Designing a minibinder for N-acetylglutamate synthase

Our target is N-acetylglutamate synthase from Robiginitomaculaceae, possibly a single domain of it.

Target sequence: MKLSLDNRVFIPVENSDNGVVSSKTRFHFWQQGIVFYADYFGGDVREGHIIGQFNDNGHGEMLYHCLTTDRDLKAGKATAKFSENQDGRLVMDLDWQWISGDESQGVSRYEEITDQELMKCPVP

Starting binder: SVEELRRKYAGTSVGFIFNIIKYLLAELLRESKEEMEGKSKEEKEKIKEEARKKAEEYINTVFEIHKEYITKEQQKEIKEAFMKAFNEVLAEV

The two are predicted to dock like this:
Amino acid sequence: MKLSLDNRVFIPVENSDNGVVSSKTRFHFWQQGIVFYADYFGGDVREGHIIGQFNDNGHGEMLYHCLTTDRDLKAGKATAKFSENQDGRLVMDLDWQWISGDESQGVSRYEEITDQELMKCPVP
Amino acid sequence: SVEELRRKYAGTSVGFIFNIIKYLLAELLRESKEEMEGKSKEEKEKIKEEARKKAEEYINTVFEIHKEYITKEQQKEIKEAFMKAFNEVLAEV
């Protein structure tokens, strides 16, 4: 079955130290064809946006940017690999690099959450 | 309007709550539109009514969970804006 990110919400569960996202950051995706988009916010992220696409291997490639709570503008790129955990939830593994700033690299892992879990997310 | 409120509360605790509601209602709209594909006018109206009830339930639940961060006046303002926009979208389906 073809993978769809449409209307799915992810939270980070593992991050490199040099990222700005935290367990309080939520990623809300939608998709049109092979192109996907997201908005993200929470933690140190005041407002963030993603545009990306699936390649022929089913991996994603994306550009992201955000305004942090400290009013810094940041931008980066990532590749994404998808899998399912034992609960049947999507898992997204990013290999990312900042385009802005020190251009450092990192990895992160995100897991899909339910609507009930989204409702209960702590207010930062 | 929804956009006016988004700007008003951007970067605040209330804005965070606003964004949770926005994404929940967007998901509900997508699911409801899918359910209505190929349905009769009468079946669509039933689906729309259930969607409106669910939207109000989501909004009220989120406000209750986070009531210490949002005043009753802000809740009323936000709920009215979201329900108006939600109903306008449903009317076009």
């Amino acid at each position: 079955m073809k993978l769809s990110l449409d209307n799915r919400v992810f939270i980070p569960v593992e991050n490199s130290d040099n990222g700005v996202v935290s367990s309080k950051t939520r990623f809300h995706f939608w998709q049109q064809g092979i192109v996907f988009y997201a908005d993200y916010f929470g933690g140190d992220v005041r407002e963030g946006h993603i545009i990306g696409q699936f390649n022929d291997n089913g991996h994603g490639e994306m550009l992201y940017h955000c305004l942090t709570t400290d009013r810094d503008l940041k931008a980066g790129k990532a590749t994404a690999k998808f899998s399912e955990n034992q609960d049947g939830r999507l898992v997204m593994d990013l290999d990312w690099q900042w385009i802005s700033g020190d251009e450092s690299q990192g990895v992160s892992r995100y897991e899909e959450i339910t609507d009930q879990e989204l409702m209960k997310c702590p207010v930062p | 309007s929804v956009e006016e409120l988004r700007r008003k509360y951007a970067g605040t605790s209330v804005g965070f709550i606003f964004n949770i509601i926005k994404y929940l209602l967007a998901e509900l709209l997508r699911e409801s539109k899918e359910e209505m594909e190929g349905k009769s006018k009468e079946e669509k109206e039933k689906i729309k009514e259930e969607a409106r009830k669910k939207a109000e339930e989501y909004i009220n639940t989120v406000f209750e969970i986070h009531k210490e961060y949002i005043t009753k006046e802000q809740q009323k303002e936000i709920k009215e804006a979201f329900m108006k926009a939600f109903n306008e979208v449903l009317a076009e389906v």

Every structure here, and every verdict on whether binding rises, falls or holds, comes from computation rather than measurement.

We begin in the binder's third helix, changing tyrosine 58 to histidine and histidine 66 to asparagine. For binding to the target, the pair is predicted to be harmful. Neither this variant nor the starting design settles into a reliable pose, so contacts cannot tell us why. The start remains the incumbent, our best design so far.

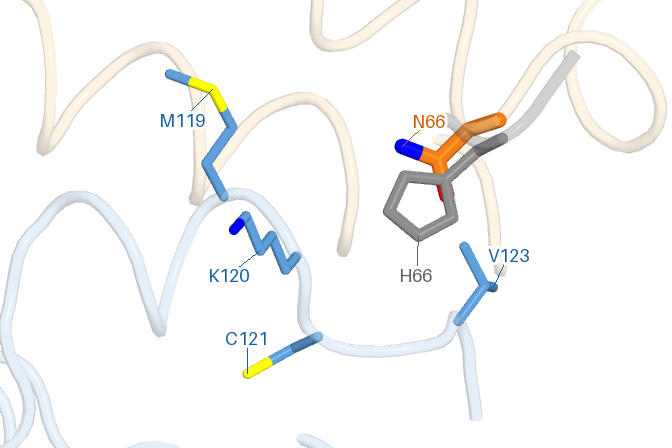
Histidine 66 to asparagine near the target's Met119, Lys120, Cys121 and Val123, with the old side chain gray, the new one orange and target residues blue. In every panel, a dashed line is a polar contact in that particular model; the discussion ignores those that don't recur across predictions.

The binder bearing leucine 24 to asparagine, in its second helix, is expected to stick worse than the incumbent. A greasy side chain becomes polar, but with the pose still uncertain we cannot point to a lost contact.

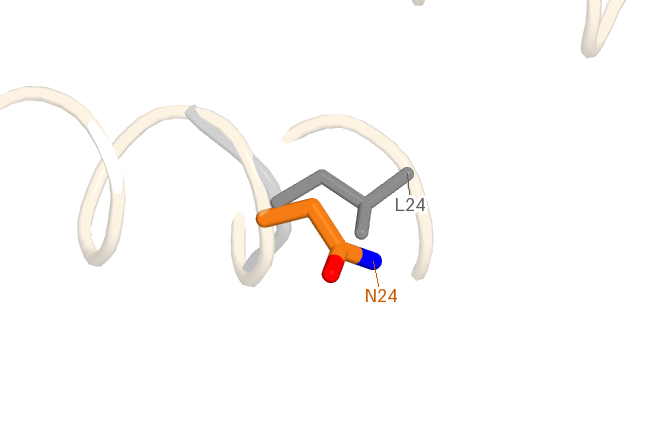
Leucine 24 to asparagine, with no target residue near enough to draw.

Looking at tyrosine 23 to proline, the predicted binding verdict is unfavorable. Again we have no trustworthy pose. Proline lacks the backbone hydrogen that a helix needs, so it may disturb the second helix. We keep the start.

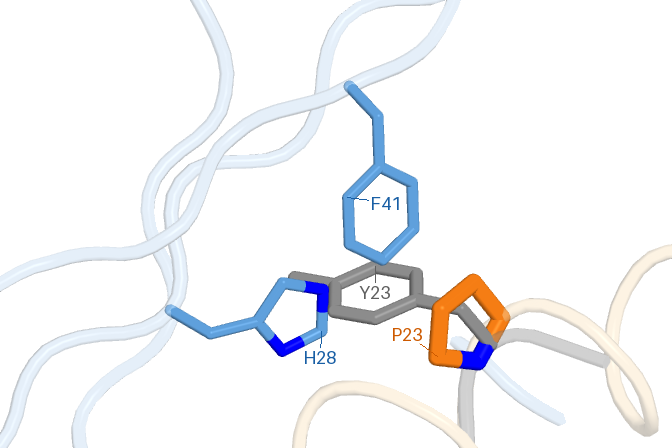
Tyrosine 23 to proline, with the target's His28 and Phe41.

Here's what glutamate 27 to arginine does to this binder: it raises predicted affinity. A well-defined pose now appears, in which Arg27, on the second helix, forms a salt bridge with the target's Asp115. Glutamate would presumably repel that aspartate, whereas arginine offers a long reach and the opposite charge. This becomes the incumbent.

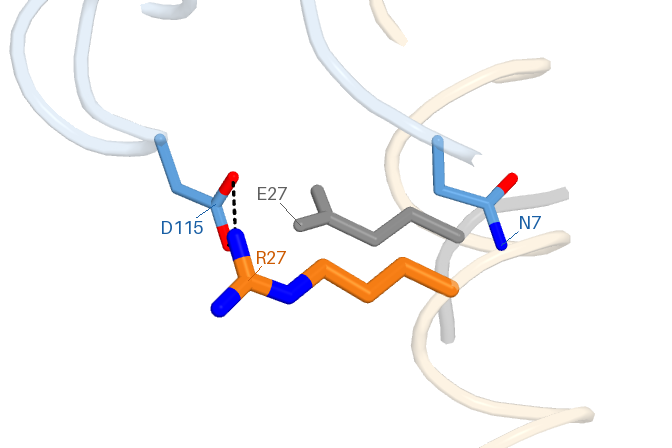
Glutamate 27 to arginine, with the target's Asn7 and Asp115.

Introducing arginine 27 to tyrosine along with arginine 30 to histidine sharply lowers computed affinity. In the incumbent, these arginines pair with the target's Asp115 and Asp6, respectively. Neither replacement is reliably positive, and the pose becomes uncertain, though we cannot divide the blame between them.

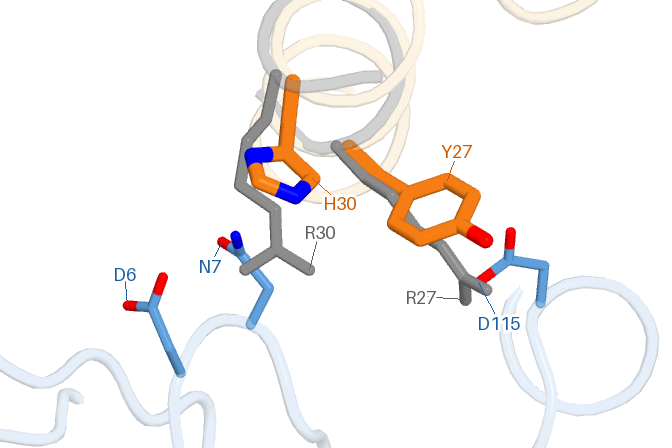
Arginine 27 to tyrosine and arginine 30 to histidine, with the target's Asp6, Asn7 and Asp115.

For binding, isoleucine 20 to valine is predicted to be inconsequential. Both side chains rest against the target's Leu118 from the second helix, so one carbon fewer seems tolerable. A tie leaves the incumbent in place.

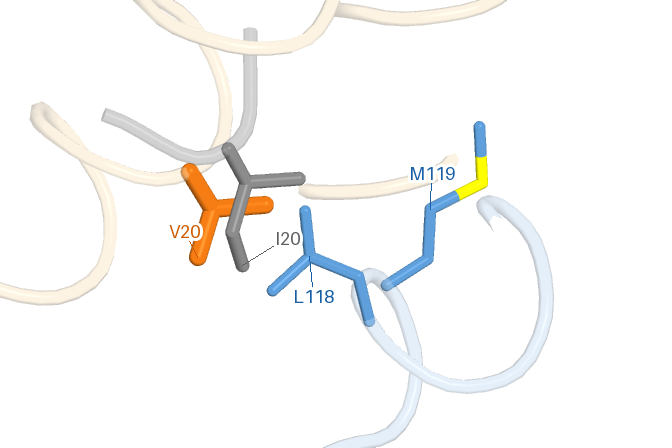
Isoleucine 20 to valine, with the target's Leu118 and Met119.

The binder bearing arginine 27 to leucine is modelled as sticking far worse than the incumbent. Leucine suits a helix but cannot make the salt bridge to the target's Asp115, and the defined pose disappears. This time the loss belongs to position 27 alone.

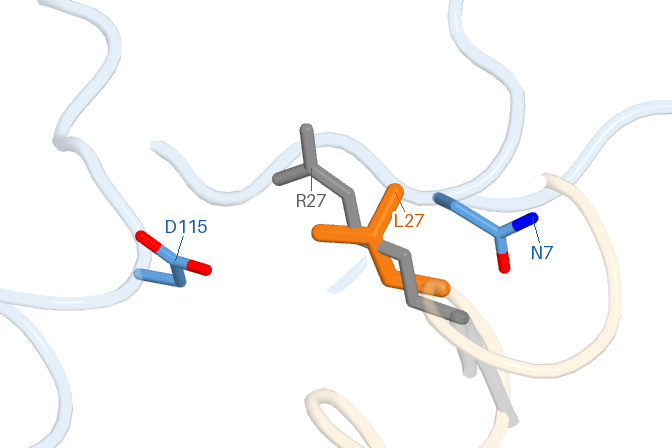
Arginine 27 to leucine, with the target's Asn7 and Asp115.

Looking at phenylalanine 16 to methionine, in the second helix, the computed verdict is neutral. The ring lies against the target's Phe41 and its tail from Cys121 to Pro124, while methionine keeps only Val123 and Pro124. The binder's Asn19 also leaves Phe41, but its Arg27 gains a salt bridge to the target's Glu112, which perhaps compensates. We stay with phenylalanine.

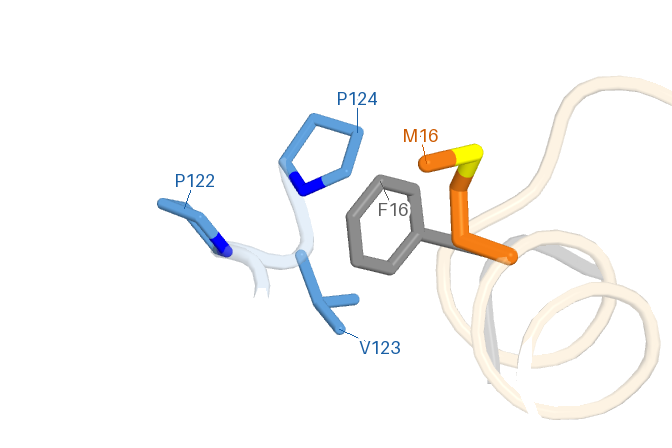
Phenylalanine 16 to methionine, with the target's Pro122, Val123 and Pro124.

Here's what histidine 66 to threonine does: it lowers predicted affinity a great deal. The histidine hydrogen-bonds to the backbone of the target's Met119 and leans on Val123. With threonine, no dependable pose remains. It is probably too short to do both jobs, as asparagine may have been earlier.

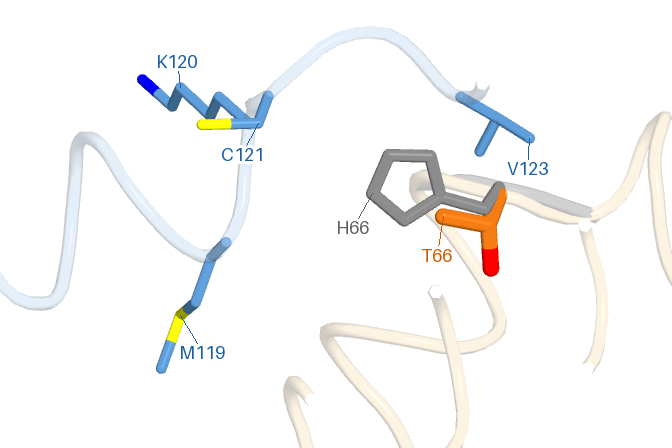
Histidine 66 to threonine, with the target's Met119, Lys120, Cys121 and Val123.

Introducing arginine 27 to glutamate together with tyrosine 69 to leucine greatly lowers expected affinity. We give up the bridge to the target's Asp115 and remove a third-helix ring that touches its Val123, and the pose is lost. Restoring the negative charge could suffice to explain this, so we learn little about Leu69.

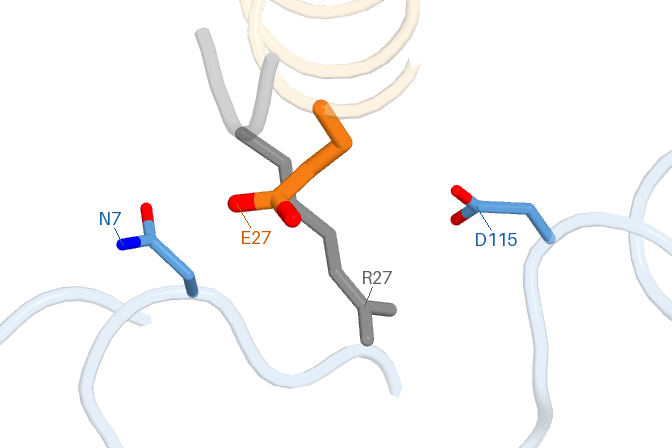
Arginine 27 to glutamate, with the target's Asn7 and Asp115.

For binding, arginine 27 to phenylalanine is predicted to be very harmful. The ring has bulk but no charge to offer the target's Asp115, and the binder again finds no convincing placement. Size apparently cannot stand in for the salt bridge.

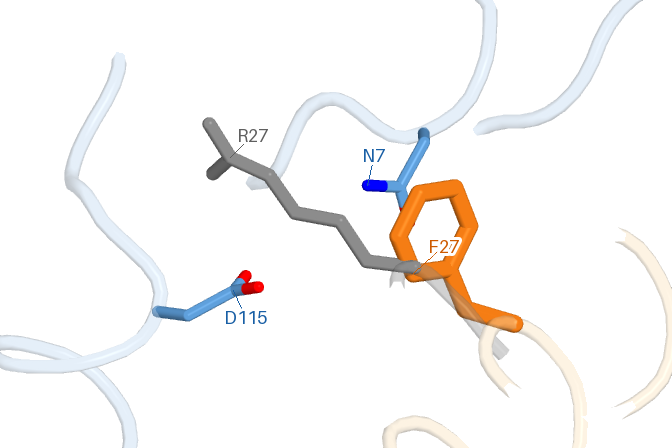
Arginine 27 to phenylalanine, with the target's Asn7 and Asp115.

The binder bearing phenylalanine 16 to histidine and arginine 27 to tyrosine is expected to stick far worse than the incumbent. A more polar ring replaces the one against the target's Phe41 and tail, the Asp115 bridge goes, and the pose is unresolved. Since every variant lacking Arg27 has lacked a clear pose, we cannot judge His16 separately.

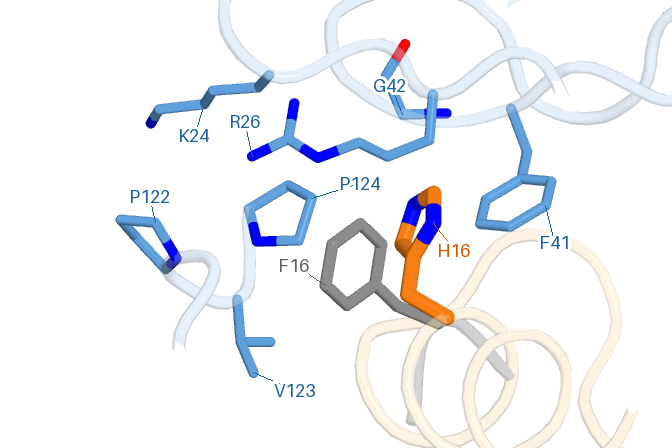
Phenylalanine 16 to histidine, with target residues including Phe41, Pro122, Val123 and Pro124.

Looking at glutamate 35 to lysine, the predicted verdict is favorable. Neither residue at this second-helix position touches the target consistently, and the binder's Asn19 actually loses its contact with the target's Phe41. The contacts do not explain the gain, although longer-range attraction to the target's acidic residues is conceivable. We carry Lys35 forward alongside Arg27.

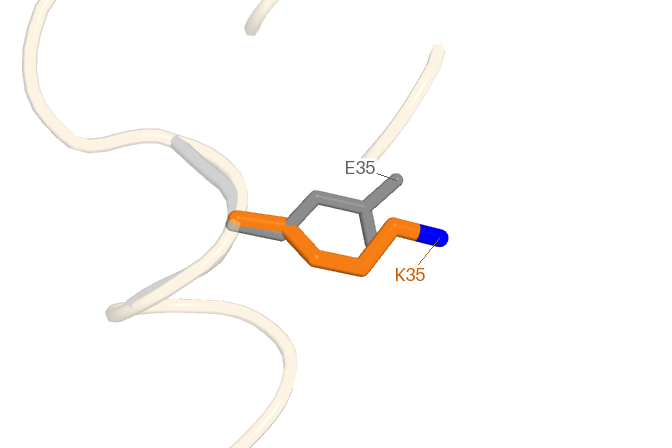
Glutamate 35 to lysine, with no target residue within drawing range.

Here's what alanine 26 to glycine does: it lowers computed affinity. Alanine's methyl group sits against the target's Asn7, which glycine hardly reaches. The binder's Tyr23 also shifts, leaving the target's His28 for Arg8, Glu112 and Ile113. Lost packing and a floppier second helix could both contribute, and we keep alanine.

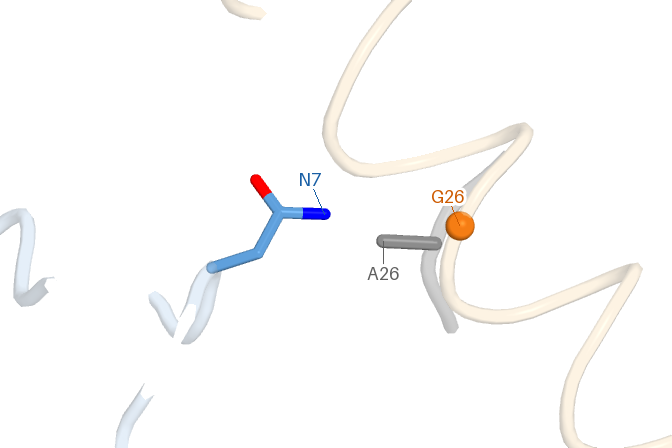
Alanine 26 to glycine, with the target's Asn7.

Introducing tyrosine 58 to lysine raises the binder's predicted affinity. Tyrosine hydrogen-bonds to the target's Asp115 and lies against both it and Met119. Lysine makes a salt bridge to Asp115 instead, while still touching Met119, and the binder's Arg27 picks up a bridge to the target's Glu112. This acidic patch seems to welcome a second positive charge. Lys58 joins the incumbent.

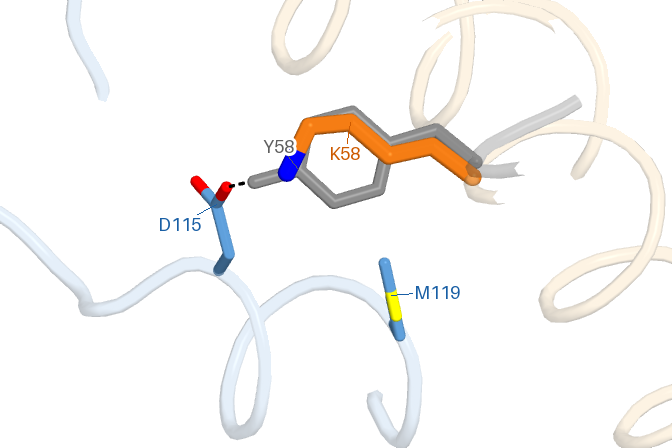
Tyrosine 58 to lysine, with the target's Asp115 and Met119.

For binding, asparagine 19 to leucine with tyrosine 23 to methionine is predicted to be highly beneficial. Asn19 has no stable partner in the incumbent, whereas Leu19 meets the target's Phe41. Tyr23 touches the target's Asn7, Val9 and His28, hydrogen-bonding to the histidine. Met23 gives up Asn7 and that bond, but keeps Val9 and His28 and adds Arg26, Phe41 and Leu118. Nonpolar, adaptable side chains plausibly fit this largely hydrophobic surface better.

Other contacts move too. The binder's Arg6 gains a salt bridge to the target's Glu47, its Ser13 a hydrogen bond to the backbone of Pro124, and its Arg27 backbone a hydrogen bond to Asn7. Meanwhile the binder's Phe16, Ala26 and Arg27 let go of the target's Pro122, Asn7 and Glu112, respectively. We cannot credit either mutation alone, and both go forward.

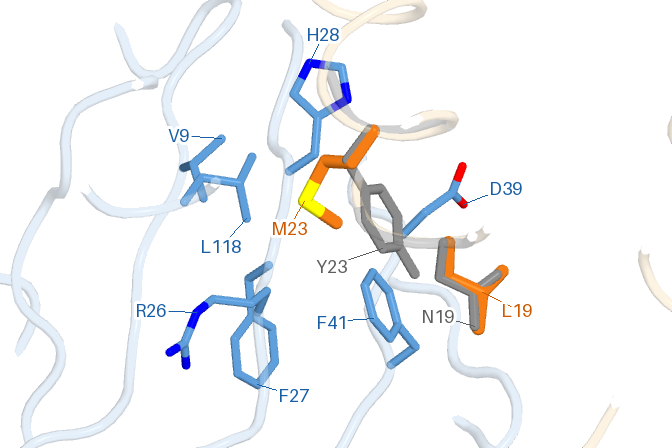
Asparagine 19 to leucine and tyrosine 23 to methionine, with target residues including Val9, Arg26, His28, Phe41 and Leu118.

The binder bearing isoleucine 65 to serine is expected to stick worse than the incumbent. From the third helix, isoleucine covers the target's Met119 and Lys120, while the small, polar serine only grazes them, a likely reason for the drop. The binder's His66 also switches its hydrogen bond from the target's Met119 backbone to that of Cys121, and its Ser13 loses the bond to Pro124. We keep isoleucine.

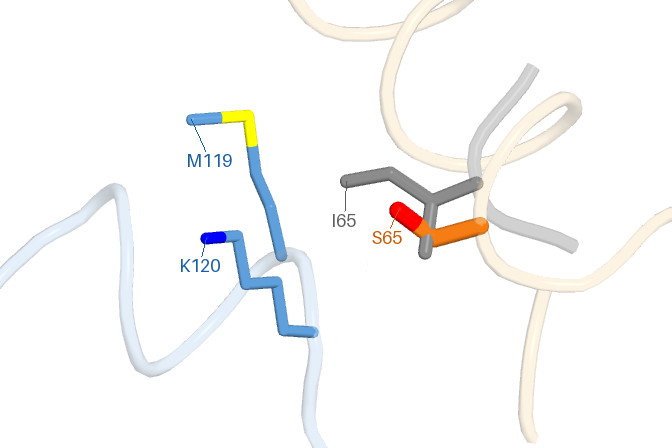
Isoleucine 65 to serine, with the target's Met119 and Lys120.

The best design overall therefore carries Leu19, Met23, Arg27, Lys35 and Lys58. It is predicted to bind far better than the start, with a confidently modelled interface.

Final binder: SVEELRRKYAGTSVGFIFLIIKMLLARLLRESKEKMEGKSKEEKEKIKEEARKKAEEKINTVFEIHKEYITKEQQKEIKEAFMKAFNEVLAEV

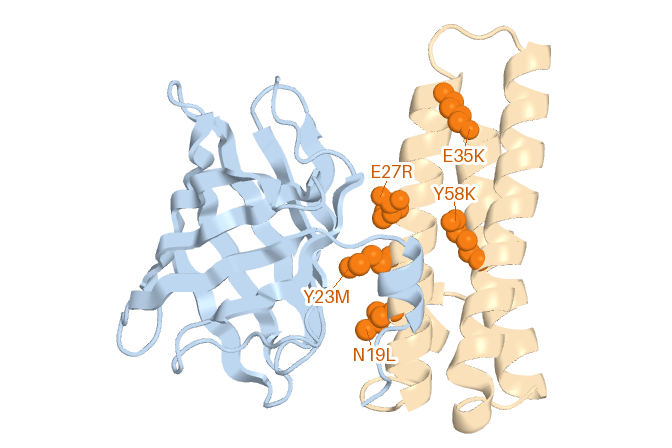
The final complex, with the target pale blue, the binder pale orange and side chains that differ from the start as orange spheres.

So what does this target want? The predictions favor positive charge facing its Asp115, above all the binder's Arg27, supported by Lys58. The binder's Arg30 and Arg6 pair with the target's Asp6 and Glu47, though neither is tested alone, and Lys35 helps without an evident contact.

They also favor nonpolar side chains at binder positions 16, 19, 20 and 23, covering the target's Val9, Phe41, Leu118 and tail, with some latitude at 16 and 20. The binder's Leu24 and Ile65 lie against the target's Met119, His66 bonds to that residue's backbone, and Tyr69 rests on the target's Val123.

What the predictions disfavor in the binder is a neutral or acidic residue at 27, small polar replacements at 24, 65 or 66, and proline at 23 or glycine at 26 within the second helix.